# Fitting a helical minibinder to an Ariadne domain

The surface this binder covers is built from helices and is rich in tyrosines and leucines, with charged residues around its edges. It belongs to an Ariadne domain-containing protein from Acariformes, and the sequence here may be a single domain of that protein.

Target: MNAREALKKYLFYYERWENHARSLRLEAQTLEQIKTRIHEKVMSNKGTWIDWQYLLDAASLLAKCRYTLQYTYPYAYYMESSRKQLFEYQQAQLEAEIENLSWKIERAETTDRGELENQMDIAEKRRSTLLKDFLSS

Starting binder, 91 residues: SEEEEIRAEAARKIAEVLRKYAKKLEKLGKEEAKVKKELKAEKDPEKKEETLERLWEPIGKIFKVPAKIAREILKILDEEDELLEEARARQ

Backbone model:
């Protein structure tokens, strides 16, 4: 691999890291919006705070998943080729589950609670699998 | 030759970029070694995850500096390619 290709490869992983950092910052704003909407529902007698806690749990898990994924990119850059393909497949799987979870959270009013909680379970299992591989190296 | 001069100028510019970042790269290498040692020292998976969470910010800084260097060097290489292409077209 020549010098130009090596530099571009490094930037590929860095830009993925940077893109996820940006998404995490935007999702922090979404979390604050969720807190506001829950407050409004409680004040208008549309349930208690406990009835809506699952949305905060979902947003917290989304952040945890994205943070985990974000920091696997420096690790993936240095990974041996034979392990890299499987690891990057797992990254892609977690990314897809993160985006699905993010989409469901943004549409919480029309998302079935059971569907959201099932997606949370899927995302957490993907996060745990990826993190175990990352930490066992 | 003209092509040799173009390549020499690009190499000089790349050397200047590396000199510009030399102290930061040295500090970065020490920080990277410290992060790796700290992560390896913790064997408990739960505590290792907690350690990694504390190290997110330093890891990001370690990752960012070589990316800046790579962008500057790629710009120099792109300019070199343009000049070589022009020089060859004049032959």

The binder lays its second helix along this surface, from target Arg127 and Leu135 at one end, across an aromatic middle, to target Arg4 at the other. All structures and outcomes here are computed predictions, with no binding measured. Each mutant is made from the working design, the best so far, and compared with it.

## 1. What does A67I do?

The modelled interaction stays about the same, and the mutation is not kept. Isoleucine lies against target Tyr10 and Tyr14, just as alanine does. The binder shifts, however: its Lys36 and Leu39 reach target Ser137 and Leu135, while its Lys48 and Glu49 leave target Leu135 and Leu131. The extra bulk seems to trade one set of contacts for another.

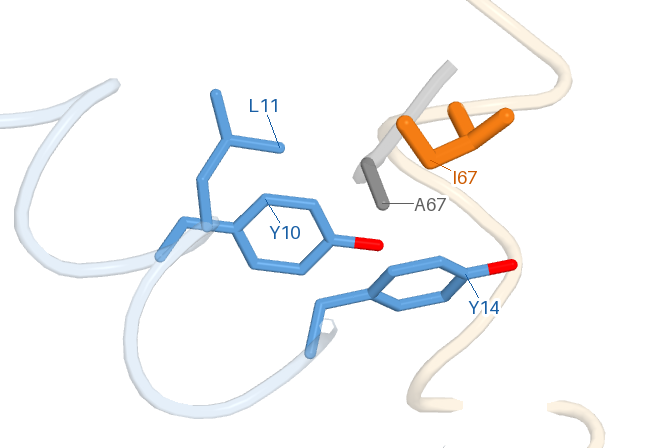
A67I beside target Tyr10, Leu11 and Tyr14, with the old side chain gray, the new one orange and target residues blue. The close-ups each come from a single predicted structure, whose polar contacts are dashed; the discussion ignores those that don't recur across predictions.

## 2. How does L52Y+D78Q fare?

It makes the modelled interaction much weaker. In the working design, binder Leu52 rests on target Phe134, and binder Asp78 forms a salt bridge with target Arg4. The mutant cannot be placed reliably. Tyrosine may crowd the hydrophobic patch, and glutamine lacks the charge for a salt bridge, but their effects cannot be separated.

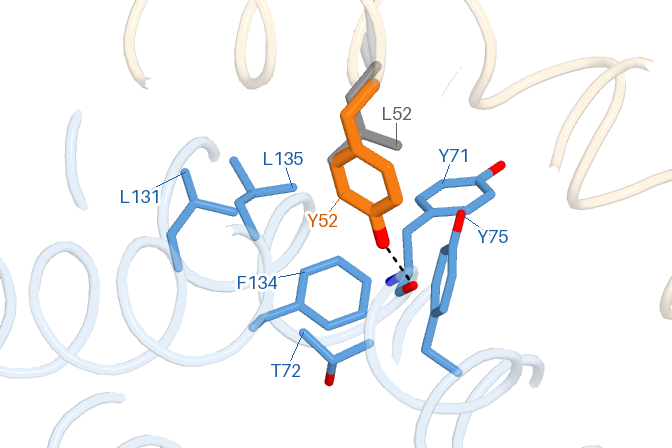
L52Y near target Tyr71, Leu131, Phe134 and Leu135.

## 3. What happens with K48E+E49Y?

The modelled interaction gets weaker. Binder position 48 still touches target Leu135 but loses its hydrogen bond to that residue's backbone. Position 49 gives up target Leu131 and a salt bridge with Arg127, turning instead to target Lys64 and Tyr67. Farther away, binder Arg71 loses its salt bridge with target Glu15. The new packing apparently does not repay these losses.

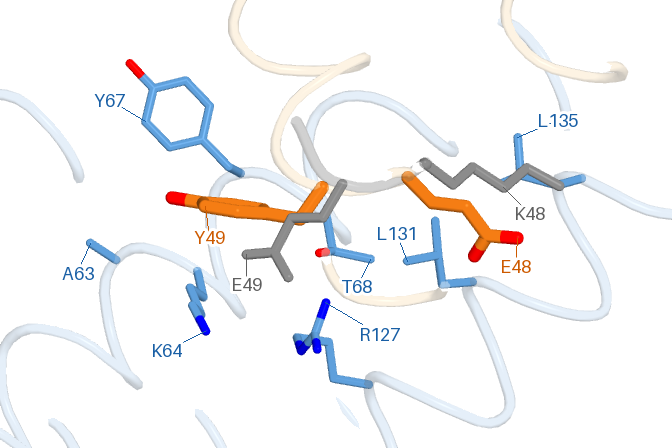
K48E+E49Y near target Lys64, Tyr67, Arg127, Leu131 and Leu135, with the old binder laid onto the new pose.

## 4. What about K48Q alone?

There is little change in the modelled interaction, so the starting sequence remains the working design. Glutamine stays against target Leu135 without lysine's hydrogen bond to the backbone. That bond looks dispensable, which suggests that the previous mutant suffers from the change at 49, the negative charge at 48, or both.

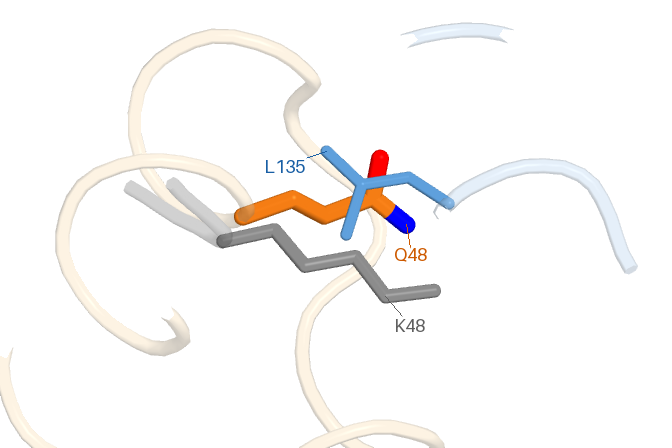
K48Q beside target Leu135.

## 5. Where does R71Y+L77F lead?

To a stronger modelled interaction, and both mutations enter the working design. Binder Tyr71 lies against target Leu11 and Tyr14 as arginine does, but replaces salt bridges to target Glu15 and Glu18 with a hydrogen bond to Glu15. Binder Phe77 stays against target Arg4, though a backbone hydrogen bond disappears. The rings may offer firmer packing surfaces, but neither mutation can take the credit alone.

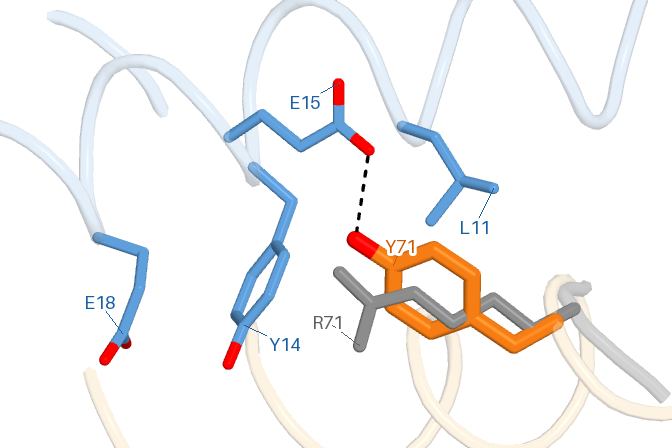
R71Y with target Leu11, Tyr14, Glu15 and Glu18.

## 6. What is the effect of I62Q+A67P?

The modelled interaction weakens sharply. Binder Ile62 only grazes target Tyr10 beforehand, whereas Ala67 sits against target Tyr10 and Tyr14. The mutant has no dependable placement. Proline cannot donate a helical backbone hydrogen bond, and adding one next to binder Pro66 plausibly distorts the helix, although the glutamine may also contribute.

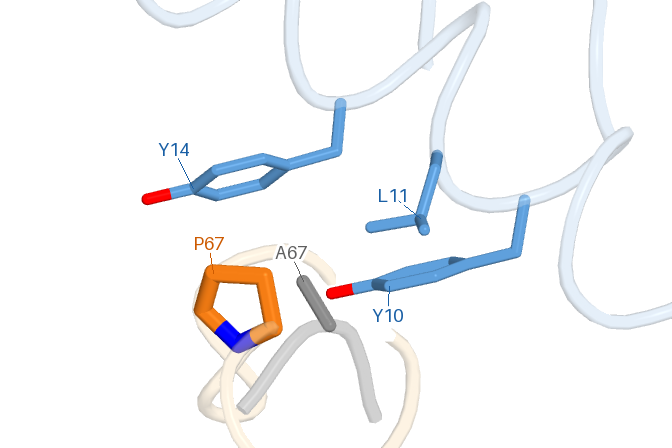
A67P beside target Tyr10, Leu11 and Tyr14.

## 7. How does the design respond to F63K+K64R?

Its modelled interaction becomes far weaker. Binder Phe63 normally nestles among target Tyr10, Tyr13, Tyr14, Trp17, Tyr73 and Pro74, with binder Lys64 against target Tyr14. No convincing complex emerges for the mutant. Putting a charge in that aromatic pocket is the likelier cause, since lysine to arginine is conservative, but the pair does not prove it.

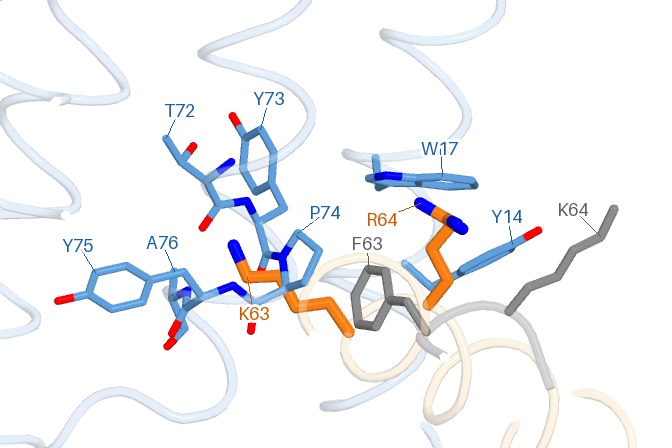
F63K+K64R laid onto the earlier design's pose, near target Tyr14, Trp17, Tyr73 and Pro74.

## 8. What comes of A8E+Y71R?

A much weaker modelled interaction, with the binder's position left uncertain. Binder Ala8, in the first helix, has no consistent target contact. Y71R removes the ring that meets target Leu11, Tyr14 and Glu15, yet the starting design docks with arginine there. The contacts do not explain so large a drop; glutamate at 8 might disturb the binder's own fold.

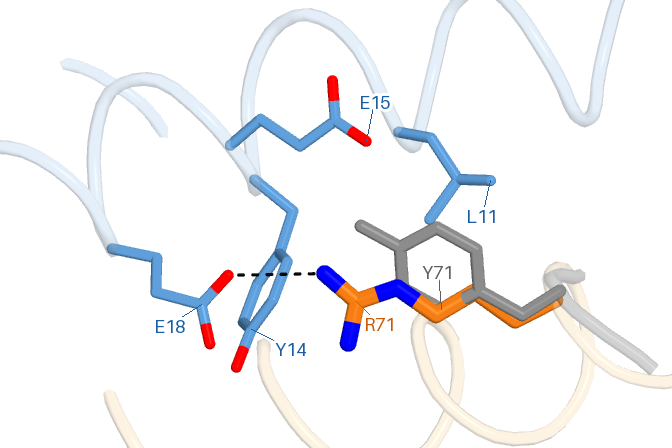
Y71R with target Leu11, Tyr14, Glu15 and Glu18.

## 9. What does A70V change?

It weakens the modelled interaction. Valine keeps alanine's contacts with target Leu7 and Leu11 and adds Tyr10. Other contacts rearrange: binder Glu32 gains a hydrogen bond to target Tyr78, for example, while binder Ile59 leaves target Tyr71 and binder Leu74 leaves target Arg4. A branched side chain may be too bulky where the helices approach closely.

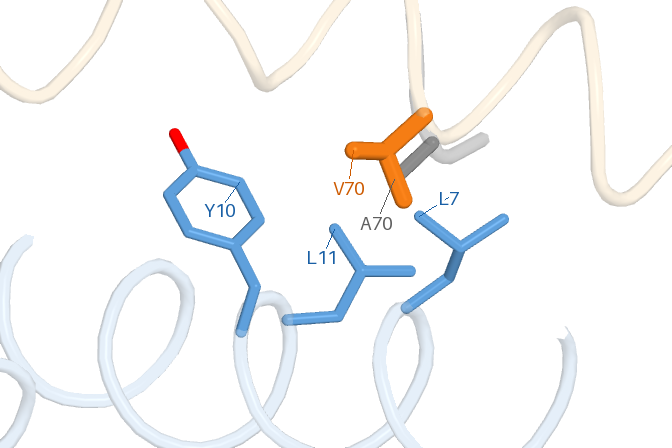
A70V against target Leu7, Tyr10 and Leu11.

## 10. How does P66A+A67E turn out?

The modelled interaction is far weaker. Binder Pro66 and Ala67 both touch target Tyr10 in the working design, and Ala67 also meets target Tyr14; the mutant has no trustworthy docking. Alanine generally suits a helix, so suspicion falls on pressing a charged glutamate against aromatic rings, though neither mutation is isolated.

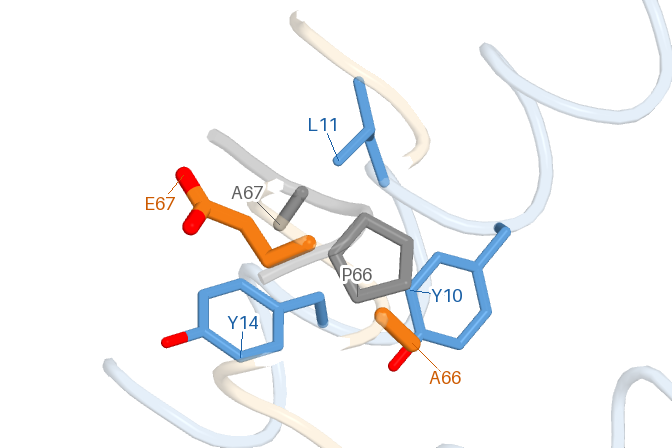
P66A+A67E beside target Tyr10, Leu11 and Tyr14.

## 11. What follows from Y71F?

The modelled interaction loses strength, so tyrosine stays. Without the hydroxyl, binder residue 71 cannot hydrogen-bond to target Glu15. Its ring also leaves target Tyr14 and only brushes Leu11, which binder Leu74 now reaches. In this design, the hydroxyl seems to help hold the ring against the target.

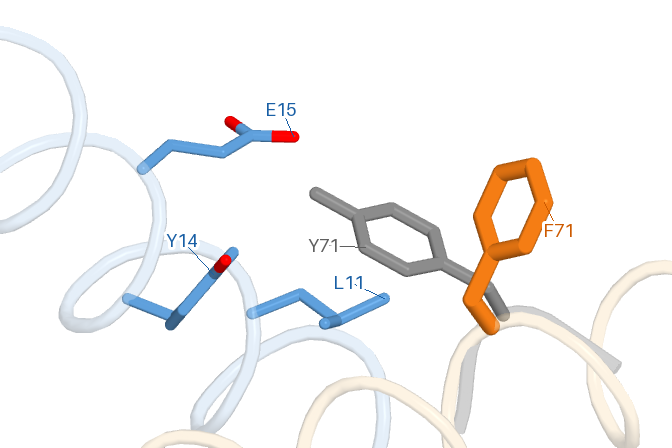
Y71F with target Leu11, Tyr14 and Glu15.

## 12. What happens with P45E+K64Q?

The modelled interaction holds roughly steady, and neither mutation is kept. Binder position 45 loses a glancing contact with target Leu135, and position 64 moves from target Tyr14 to Trp17. Binder Glu53 picks up target Tyr67 as binder Ile59 lets go of target Tyr71. Neither original side chain appears essential.

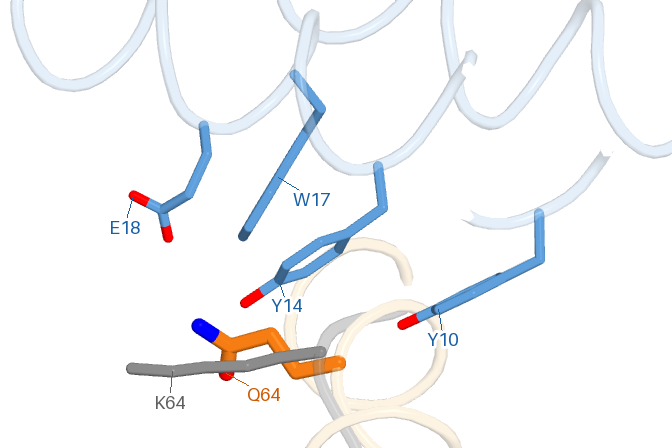
K64Q near target Tyr10, Tyr14, Trp17 and Glu18.

## 13. How does L52E+K64D fare?

This pair greatly weakens the modelled interaction, leaving no reliable arrangement of the complex. Binder Leu52 otherwise rests on target Phe134 and Leu135, and binder Lys64 on target Tyr14. Both mutations bring carboxylates to largely nonpolar surfaces. Position 64's tolerance of glutamine points toward the loss of leucine, but aspartate, which suits helices poorly, could also cost something.

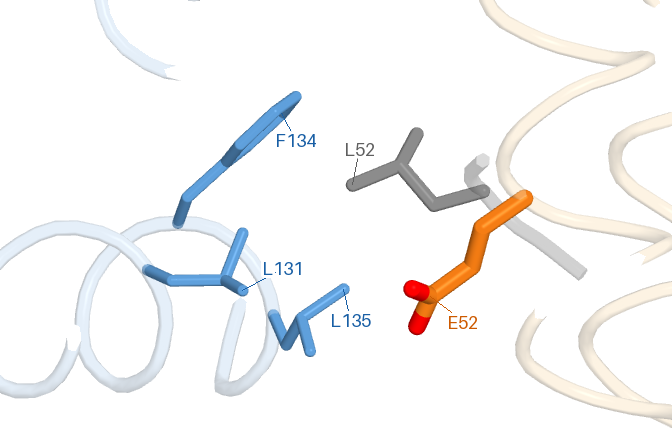
L52E laid onto the earlier design's pose, beside target Leu131, Phe134 and Leu135.

## 14. What does F77W do?

It leaves the modelled interaction essentially unchanged, and phenylalanine stays. The larger ring spreads from target Arg4 onto Ala3 and Leu7 as well. This end of the interface seems to have room to spare, but covering more of it brings no clear predicted benefit.

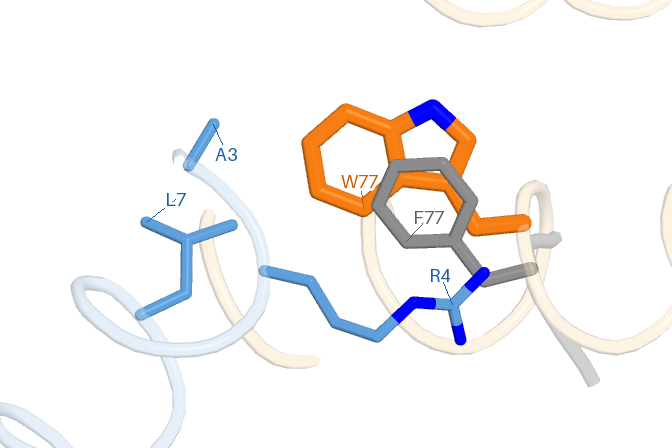
F77W with target Ala3, Arg4 and Leu7.

## 15. What is the effect of P66K?

The modelled interaction gets much stronger, and the mutation joins the working design. Lysine touches target Tyr10, as proline does. The differences lie elsewhere: binder Trp56 adds target Thr68 and Leu131, binder Glu53 reaches target Tyr67, and binder Ala67 loses target Tyr10.

Removing a mid-helix proline may let the whole helix seat better. If so, the glutamate in P66A+A67E presumably masks a similar benefit, although lysine itself may also matter.

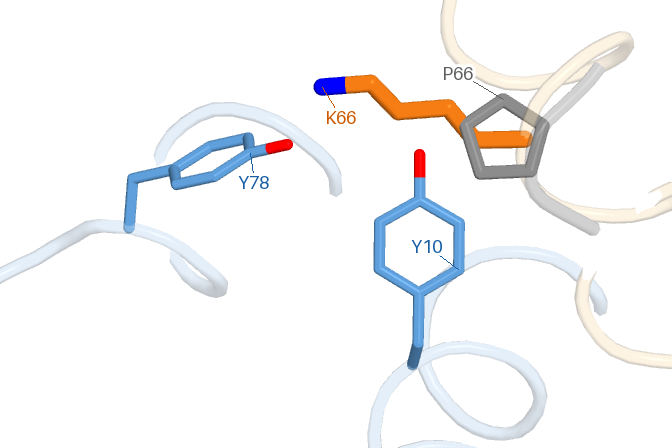
P66K near target Tyr10 and Tyr78.

## 16. What comes of E53Y+Y71R?

The modelled interaction is about as strong as before, and the pair is not carried forward. Binder Tyr53 keeps glutamate's contact with target Tyr67. Binder Arg71 stays on target Leu11 but lacks tyrosine's hydrogen bond to target Glu15. Either that bond matters little in this design or the new tyrosine offsets its loss. The result also adds to the suspicion that A8E is the costly half of A8E+Y71R.

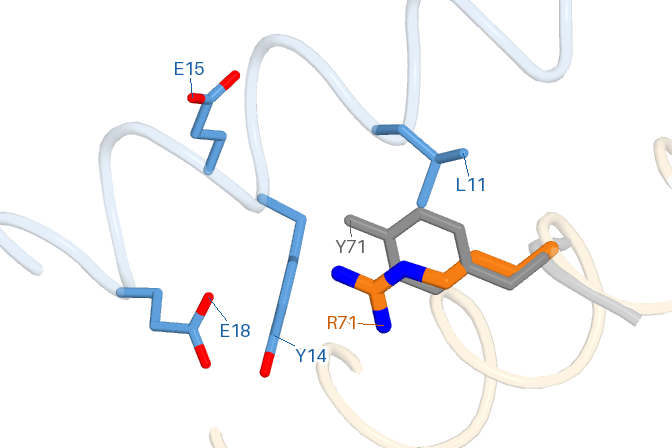
Y71R beside target Leu11, Tyr14, Glu15 and Glu18.

## 17. How does the design respond to W56R?

With a far weaker modelled interaction, so tryptophan stays. Binder Trp56 spans target Tyr67, Thr68, Tyr71, Leu131 and Phe134, with a backbone hydrogen bond to target Tyr71. Arginine retains only the packing against the tyrosines, and binder Leu52, Glu53 and Ile59 lose contacts too, though Leu52 gains target Tyr71. A flexible, charged chain apparently cannot fill the space of the broad indole ring.

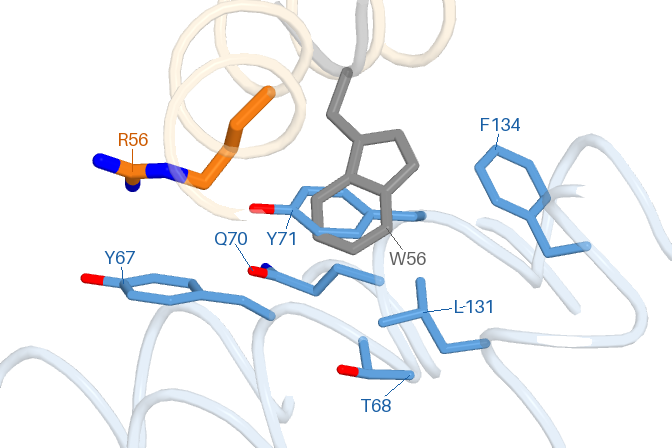
W56R among target Tyr67, Thr68, Tyr71, Leu131 and Phe134.

## Which design comes out ahead?

The best design carries P66K+R71Y+L77F. Its modelled interaction is much stronger than the starting binder's, and its interface is predicted with confidence.

Final binder: SEEEEIRAEAARKIAEVLRKYAKKLEKLGKEEAKVKKELKAEKDPEKKEETLERLWEPIGKIFKVKAKIAYEILKIFDEEDELLEEARARQ

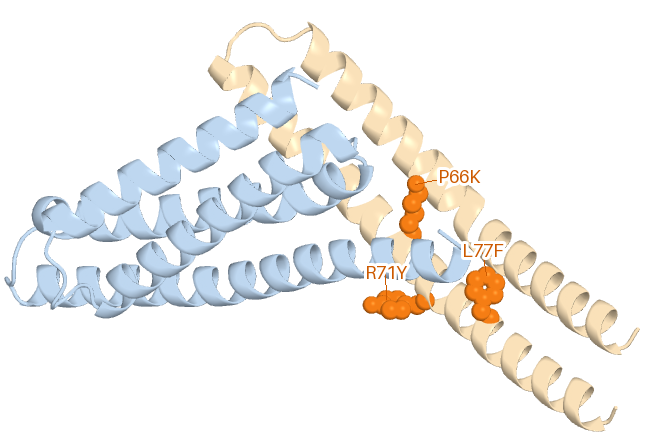
The whole final complex, with the target pale blue, the binder pale orange and side chains that differ from the start as orange spheres.

## What does this target want from a binder?

The predictions favor a long helix with large hydrophobic anchors: Phe63 in the target's aromatic pocket, Trp56 spanning target Tyr67 to Phe134, and Leu52 on target Phe134 and Leu135. They strongly prefer lysine to proline at binder position 66. Position 70 does better with alanine than valine, while 67 accepts alanine or isoleucine.

Toward the edges, binder Tyr71 and Phe77 are favored as a pair. Tyrosine, which can hydrogen-bond to target Glu15, beats phenylalanine at 71, and tryptophan serves about as well as phenylalanine at 77. The best design also keeps acids opposite the target's arginines: binder Glu49 at Arg127, and binder Asp78 and Asp81 at Arg4. Binder positions 48 and 64 tolerate glutamine.

The predictions argue against proline in the middle of the binding helix and against charges at binder positions 52, 56, 63 and 67. Among those charges, only the one at 56 is tested alone; the others are inferred from paired mutations.